Scientist: The target is a WYL domain-containing protein from an unclassified Streptomyces, with the sequence MIRTLRTARRSLRAALAAGRHMVSAAISAHHRLLVRLLAAADTGAVVRIRYQDQHGTVSVRDISPHTLRPTNAGDITVRAFDWRDGEDTTFRTDRIQLAA

The starting antibody Fv, numbered sequentially along each chain, is VH: DVQLQESGPSLVKPSQTLSLTCSVTGDSITNGLWSWIRKFPGNRLEYMGYVDAFGDTDYNPSLKSRISITRDTSKNQYYLDLNSVTTEDTATYYCANLPPFYWGQGTLVTVSA VL: DIVLTQSPATLSVTPGNSVSLSCRASQSVYKAFHWYQQKSHESPRLLIKFISKLESGIPSRFSGSGSGTDFTLSINSVETEDFGMYFCQQGSDFPPTFGGGTKLEIK

Computed backbone of the complex, before any changes:
């Protein structure tokens, strides 16, 4: 009985810790993305991104960020030159993953 | 303004590794996509691969087992290593920042016994 | 890979005449389509970016047009400095690819 309860408690703690690591990794990935976009906007660097639009379509873009701004809804957007389409475009950063 | 300059040997023997250096001035190699492109006799151009602002790489699948692109940010240089060369690797090799559209002057490398 | 097919392979022209160079892509390249000039022993020189945008410092006798898969470089009133190789390039898909080139030579 005691050994079984300690094993079940250990398994629950491991599952909760794994969940916290997954959430922390997602926050760290998004934070790392924002840091890279800010650095690119400051330096003029080109960043390759994977972007999922509002319809779920995924594309890869090379972008030159200009500015990052919060929206009224609390999202963060980046205004950037899009080297695929040759024009400035606004991207939602929550829809971006770094390619490669 | 950004300038790129290739350097390395002009003659390499078959089966050896072709190693080239690109020296960059006017911008940091932490700011973009830094590429190698080659032009064969007969004017065919081939994009070989890049190293990005964060040190990540991607390579043309035609070269994937033989190519390595690396960098040294302290020297503001990036490098091409192409293993196991044959006479078919004879080409003019360019370093390039694409996008935007900056090219080096190119260096001819001949692979010959 | 996206294949770019340039035609003709060689185009002979008398200075003062106008010419058009063709490039066809095997699939849509969106607007990531560019034209280069390359003279012997030189690096490629960008002429036209994003199908039709003239690069700074390039003479206005050069123009680009097209969409989807069919693209054209036009040179109005060719000058002697225009002879050389012309390449198209797509940047919409990895790896970027180039056309086989068109040699523009004096007639």
């Amino acid at each position: 009985m005691i050994r079984t309860l300690r094993t079940a408690r250990r398994s629950l703690r491991a599952a909760l810790a794994a969940g916290r690591h997954m959430v922390s990794a997602a926050i760290s990935a998004h934070h790392r993305l924002l840091v890279r976009l800010l650095a690119a906007a400051d330096t003029g660097a080109v960043v390759r991104i994977r972007y999922q639009d509002q319809h779920g379509t995924v594309s890869v873009r090379d972008i030159s960020p200009h500015t990052l701004r919060p929206t009224n809804a609390g999202d963060i957007t980046v205004r950037a030159f899009d080297w695929r389409d040759g024009e400035d475009t606004t991207f939602r950063t929550d829809r971006i993953q770094l390619a490669a | 303004d950004v300038q790129l300059q290739e350097s390395g040997p002009s003659l390499v023997k078959p089966s050896q590794t072709l190693s080239l250096t690109c020296s960059v001035t006017g911008d940091s190699i932490t700011n973009g996509l830094w590429s190698w492109i080659r032009k064969f006799p007969g004017n065919r151009l081939e994009y070989m691969g890049y190293v990005d602002a964060f040190g990540d790489t991607d390579y043309n699948p035609s070269l994937k087992s033989r190519i390595s692109i690396t960098r040294d940010t302290s020297k503001n240089q990036y490098y091409l290593d192409l293993n196991s060369v044959t006479t078919e690797d004879t080409a003019t090799y360019y370093c390039a920042n694409l996008p935007p559209f900056y090219w080096g002057q190119g260096t001819l490398v001949t692979v010959s016994a | 890979d996206i294949v770019l097919t340039q035609s003709p392979a060689t185009l002979s022209v008398t200075p003062g005449n106008s010419v058009s160079l063709s490039c066809r892509a095997s699939q849509s390249v969106y607007k990531a389509f560019h034209w280069y000039q390359q003279k012997s022993h030189e690096s490629p020189r960008l002429l036209i970016k994003f199908i039709s945008k003239l690069e700074s410092g390039i003479p206005s006798r050069f123009s680009g047009s097209g969409s989807g898969t069919d693209f054209t470089l036009s040179i109005n009133s060719v000058e002697t400095e225009d002879f050389g190789m012309y390449f198209c390039q797509q940047g919409s898909d990895f790896p970027p690819t180039f056309g086989g080139g068109t040699k523009l030579e004096i007639k």

Colleague: All the structures and outcomes here are computational predictions, not measurements.

Scientist: The first mutant is VH Y50F + VH F54L + VL Y30K. The original side chains rest against the target's Arg48, Arg36 and Arg84, respectively. What happens?

Colleague: The modelled interface deteriorates, and no reliable binding pose emerges. Aromatic rings can lie flat against arginine, so losing those at VH 54 and VL 30 may matter, but the three effects cannot be separated.

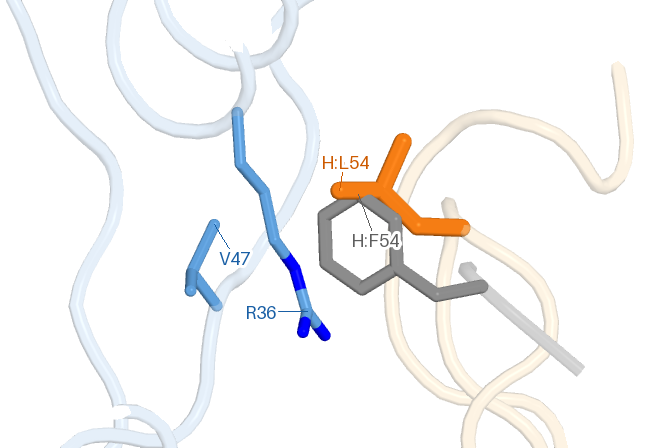
VH F54L near the target's Arg36 and Val47, with the old side chain gray, the new one orange and target residues blue. Each close-up shows one of several predicted models, with close polar atoms joined by dashes; the text counts only contacts that most of the models share.

Scientist: What about VH G32D + Y50Q + F54Q? Gly32 grazes the target's Ala45 and Val46, while Tyr50 and Phe54 lie against its Arg48 and Arg36.

Colleague: This comes out behind the starting design, with no dependable pose. Removing the rings and putting a charge beside nonpolar residues are both plausible causes.

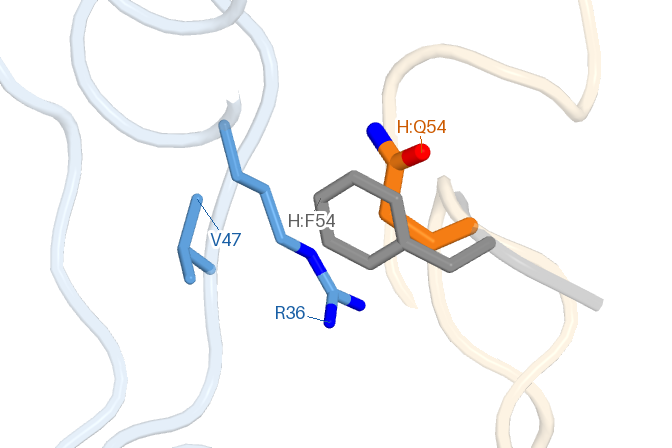
VH F54Q beside the target's Arg36 and Val47.

Scientist: Next is VH P99V, in CDR-H3. The proline sits against the target's Asp62 and Trp83.

Colleague: The modelled interface improves greatly, making this the running best. Val99 keeps the Trp83 contact and meets the target's Val46 instead of Asp62. Its branched, nonpolar side chain probably suits those hydrophobic neighbors.

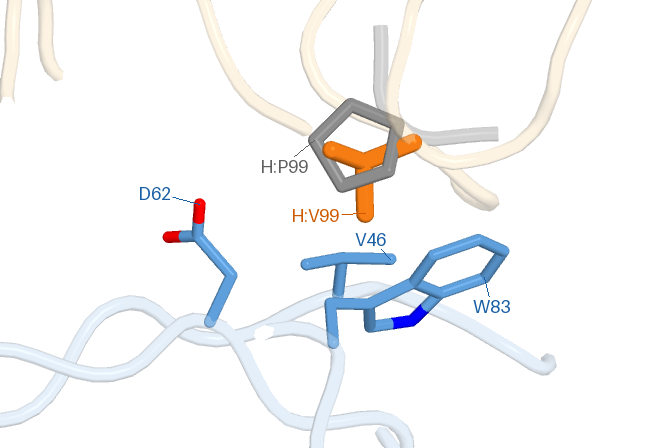
VH P99V among the target's Val46, Asp62 and Trp83.

Scientist: On that background, take VH Y50I + D56P + P100F. Tyr50 now hydrogen-bonds to the target's Arg48, Asp56 forms a salt bridge with its Arg36, and Pro100 touches its Trp83.

Colleague: The mutant falls far behind in the prediction. Ile50 still touches Arg48 but cannot hydrogen-bond, and Pro56 loses the salt bridge. Phe100 meets the target's Val46 and Trp83, while VH Phe101 loses Trp83. New contacts elsewhere, including a salt bridge from VH Asp58 to Arg48, apparently do not compensate.

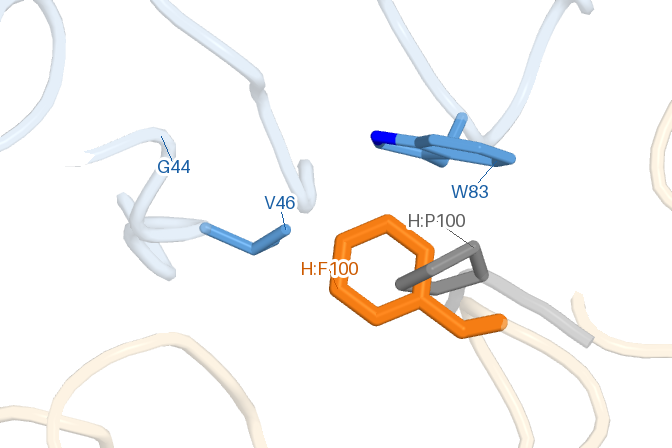
VH P100F with the target's Gly44, Val46 and Trp83.

Scientist: And VH F54P + VL A32M + VL F50Y? Phe54 touches the target's Arg36 and Val47, Ala32 makes a backbone hydrogen bond with its Arg84, and Phe50 nestles against its Phe81, Trp83 and Gly86.

Colleague: That is expected to reduce affinity sharply, and the pose becomes uncertain. Proline could distort CDR-H2, or the larger VL side chains could crowd the target.

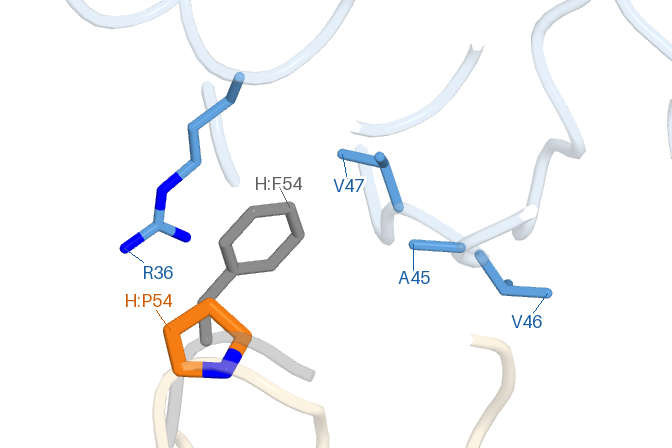
VH F54P, overlaid on the earlier pose, near the target's Arg36, Ala45, Val46 and Val47.

Scientist: How does VL S52N fare? This CDR-L2 serine has no consistent contact with the target.

Colleague: The prediction is essentially unchanged, so the running best stands. Asparagine makes no lasting contact either, which probably explains it.

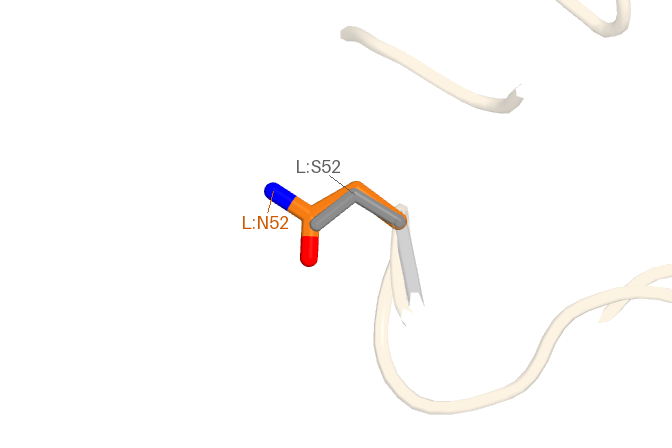
VL S52N, with the earlier binder overlaid on the new pose and no target residue near enough to draw.

Scientist: Now VH L33M + VH P100G + VL K53S. Leu33 leans on the target's Val46, Pro100 on its Trp83, and Lys53 hydrogen-bonds to the backbone of its Gly86.

Colleague: The modelled interface deteriorates badly, leaving no trustworthy pose. Glycine may loosen CDR-H3, and serine may be too short to reach Gly86, but neither is tested alone.

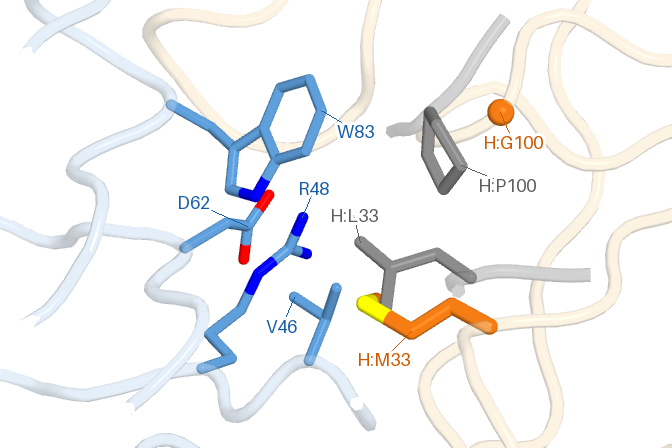
VH L33M + P100G with the target's Val46, Arg48, Asp62 and Trp83.

Scientist: Consider VH N31R + V99Q + P100L. Asn31 brushes the target's Gly44, Ala45 and Val46. Val99 contacts its Val46 and Trp83, and Pro100 also touches Trp83.

Colleague: It comes out behind the running best. Arg31 hydrogen-bonds to the backbone of the target's Thr43, Gln99 hydrogen-bonds to its Asp62, and both Gln99 and Leu100 touch Trp83. However, position 99 lets go of Val46 and VH Phe101 loses Trp83. That lost packing may outweigh the added hydrogen bonds.

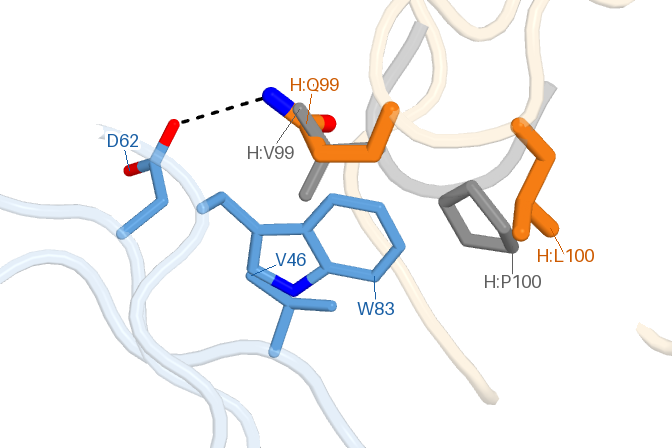
VH V99Q + P100L beside the target's Val46, Asp62 and Trp83.

Scientist: What about VH L33K + VH P100A + VL Y30P? The existing residues contact the target's Val46, Trp83 and Arg84, in that order.

Colleague: A large drop in affinity is predicted, with no settled pose. Moving prolines into and out of loops could reshape them, so this says little about lysine by itself.

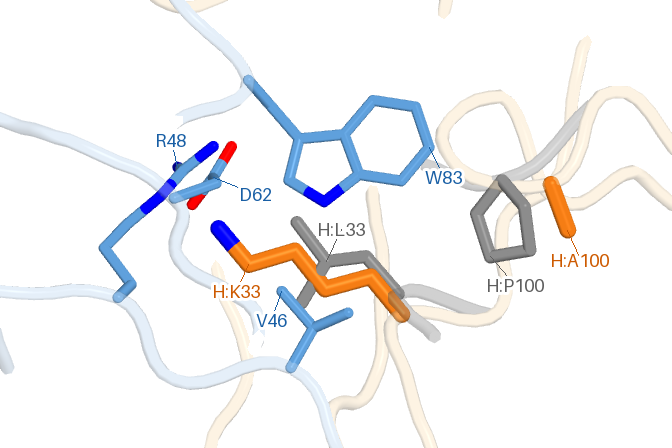
VH L33K + P100A, overlaid on the earlier pose, with the target's Val46, Arg48, Asp62 and Trp83.

Scientist: Then VH G32W + VH V99E + VL F50I. Gly32 skims the target's Val46, Val99 sits against its Val46 and Trp83, and Phe50 against its Phe81, Trp83 and Gly86.

Colleague: This ends up far behind in the prediction, and its placement is unreliable. Tryptophan may not fit, glutamate could repel the target's Asp62, and isoleucine gives up a ring beside aromatic partners.

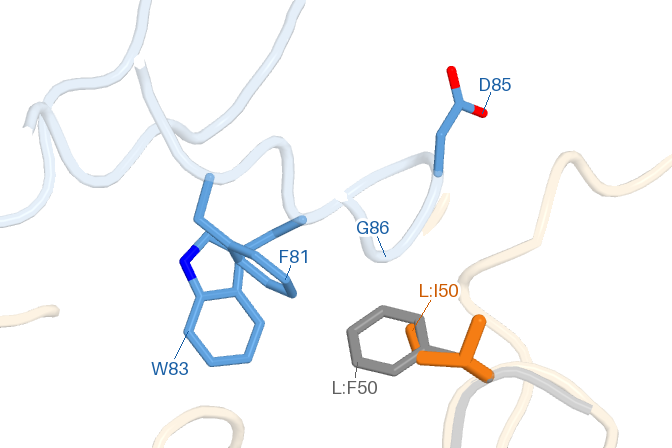
VL F50I, overlaid on the earlier pose, near the target's Phe81, Trp83, Asp85 and Gly86.

Scientist: Next comes VH V99H + VH P100K + VL Y30H. Val99 touches the target's Val46 and Trp83, Pro100 its Trp83, and Tyr30 its Arg84.

Colleague: The modelled interface improves, and this becomes the running best. His99 keeps Val46 and Trp83 while hydrogen-bonding to the target's Asp62. Lys100 has no persistent contact, and His30 stays against Arg84. Elsewhere, VH Asn31 gains a backbone hydrogen bond with Val46, and VL Lys53 loses its bond to the target's Gly86. His99 may combine the advantages of valine and glutamine, though the credit belongs to the set.

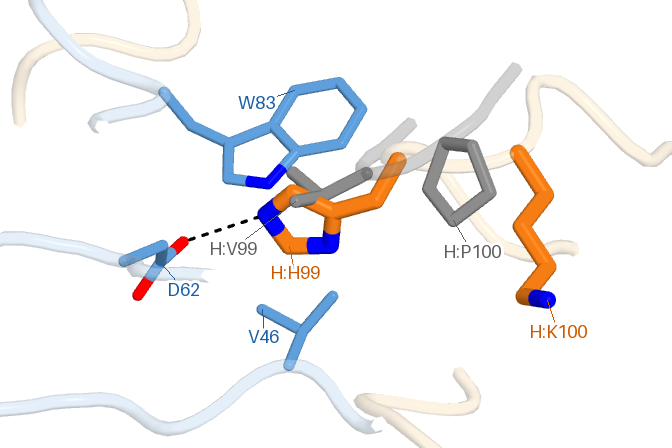
VH V99H + P100K with the target's Val46, Asp62 and Trp83.

Scientist: From there, what does VH F54I do? The phenylalanine lies against the target's Arg36 and Val47.

Colleague: It is expected to reduce affinity. Ile54 touches Arg36 but misses Val47. The salt bridge to Arg36 passes from VH Asp56 to VH Asp52, and VH Asn31 loses its backbone bond. The broad ring probably spans the target's helix and strand better than isoleucine can.

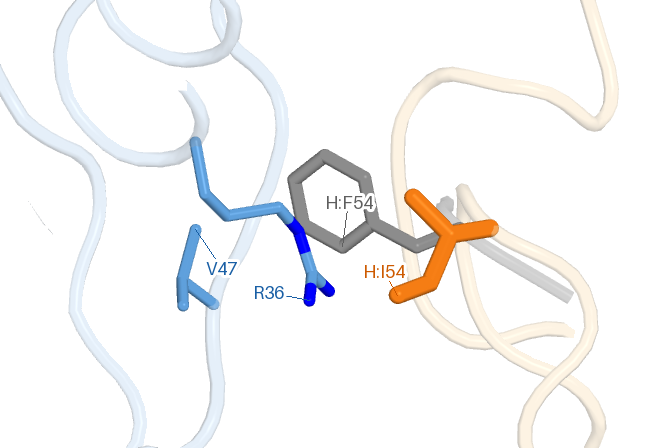
VH F54I near the target's Arg36 and Val47.

Scientist: And VL K53Y? At this point the lysine only grazes the target's Gly86.

Colleague: It comes out about level in the prediction and is not kept. Tyrosine finds no stable contact, and there seems to be little to lose at this edge.

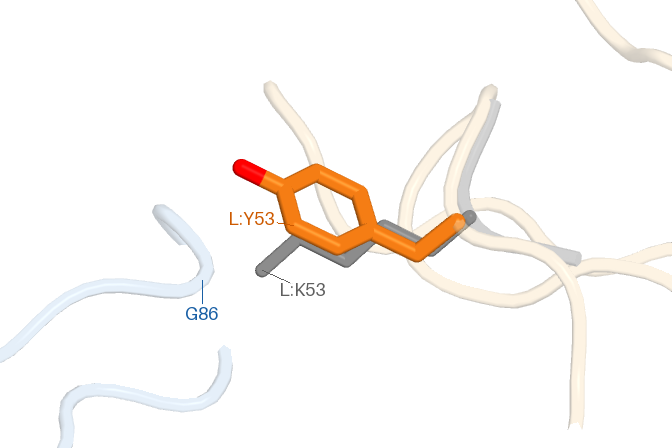
VL K53Y near the target's Gly86.

Scientist: What about VH L33D, in CDR-H1? The leucine rests on the target's Val46.

Colleague: The modelled interface deteriorates. Asp33 gives up Val46 and sits near the target's Asp62, where the negative charges probably repel. VH Asn31 also loses its backbone bond, and VH Tyr50 its packing against the target's Arg48.

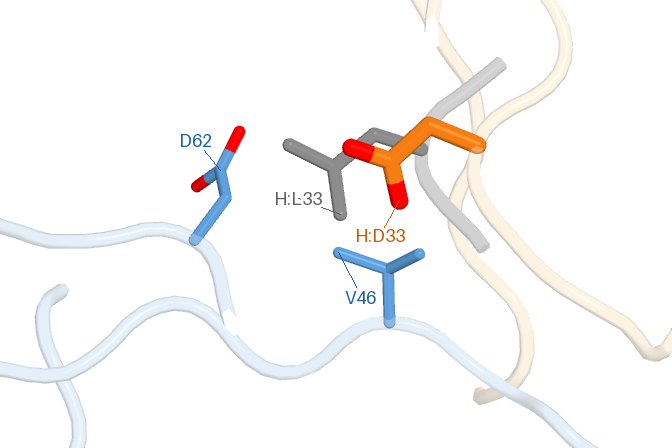
VH L33D with the target's Val46 and Asp62.

Scientist: And VH L33R, replacing that same leucine against the target's Val46?

Colleague: This is expected to enhance affinity, and it becomes the running best. Arg33 forms a salt bridge with the target's Asp62, although it also approaches the target's positively charged Arg48. VH Asp58 now pairs with Arg48 and VH Tyr50 hydrogen-bonds to it, perhaps easing that repulsion. Aspartate and arginine both forfeit the Val46 contact, so charge probably separates them. The earlier lysine came with other substitutions, leaving it unclear whether any positive residue would serve.

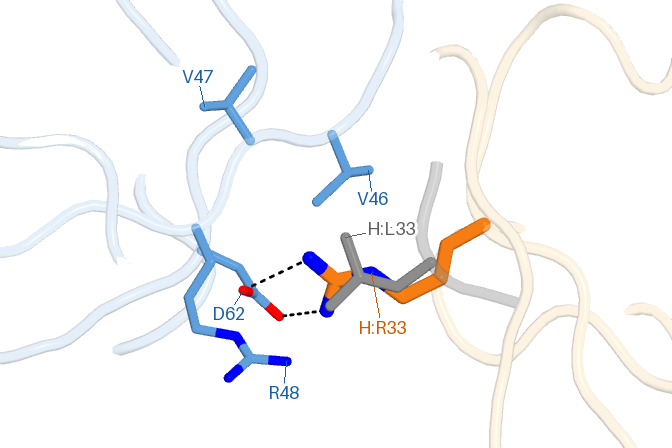
VH L33R among the target's Val46, Val47, Arg48 and Asp62.

Scientist: Now VL H30D, in CDR-L1. The histidine lies against the target's Arg84.

Colleague: The mutant comes out far behind in the prediction. Yet Asp30 still touches Arg84 and adds a salt bridge to it, so the contacts do not explain the loss. A ring may simply suit this position better.

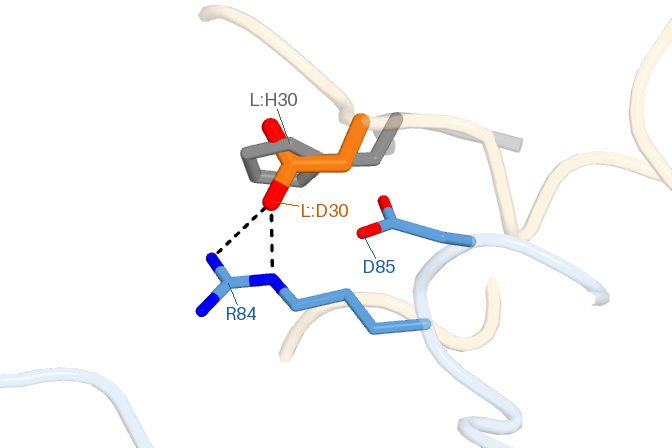
VL H30D beside the target's Arg84 and Asp85.

Scientist: What about VL F94W, in CDR-L3? The phenylalanine contacts the target's Arg48.

Colleague: Predicted affinity hardly moves, so the running best stays. Trp94 also lies against Arg48, while VL Ala32 loses its packing on the target's Arg84. The larger ring appears to add little.

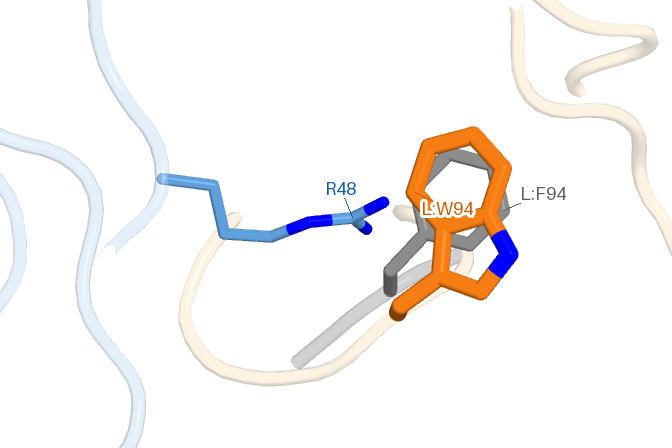
VL F94W against the target's Arg48.

Scientist: Which design is best overall?

Colleague: The one carrying VH L33R + VH P99H + VH P100K + VL Y30H. It comes out far ahead of the start, with a confidently predicted interface. Its sequence is VH: DVQLQESGPSLVKPSQTLSLTCSVTGDSITNGRWSWIRKFPGNRLEYMGYVDAFGDTDYNPSLKSRISITRDTSKNQYYLDLNSVTTEDTATYYCANLHKFYWGQGTLVTVSA VL: DIVLTQSPATLSVTPGNSVSLSCRASQSVHKAFHWYQQKSHESPRLLIKFISKLESGIPSRFSGSGSGTDFTLSINSVETEDFGMYFCQQGSDFPPTFGGGTKLEIK

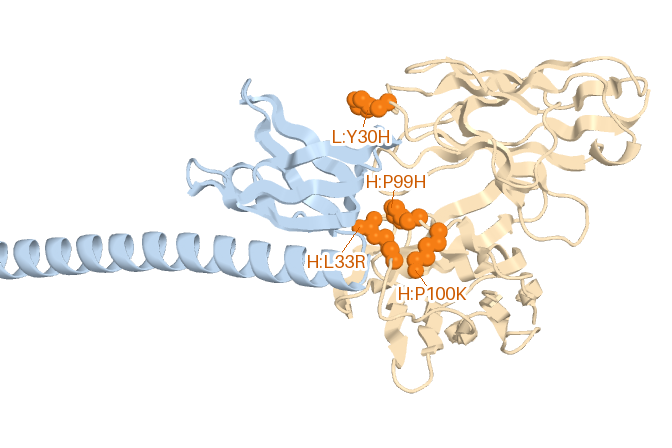
The final complex, with the target pale blue, the binder pale orange and side chains that differ from the start as orange spheres.

Scientist: So what does this target want from a binder?

Colleague: Around the target's Val46, Asp62 and Trp83, the predictions favor nonpolar packing combined with partners for the acid. At VH 99, valine supplies the packing, while histidine also supplies a hydrogen bond. Arginine at VH 33 adds a salt bridge. The target's Trp83 is further covered by VH Phe101 and VL Phe50, the latter also reaching its Phe81 and Gly86.

The favored design meets the target's arginines with rings and polar partners: VH Phe54 and Asp56 at Arg36, and VH Tyr50, VH Asp58 and VL Phe94 at Arg48. At Arg84, it uses the VL His30 ring and backbone hydrogen bonds from VL Lys31 and Ala32. Several of these positions are never varied alone, so their individual importance is uncertain.

The predictions disfavor aspartate at VH 33 or VL 30, and isoleucine in place of the VH 54 ring. They tolerate the single substitutions at VL 52, 53 and 94 without rewarding them, and an added salt bridge or hydrogen bond does not guarantee a better modelled interface.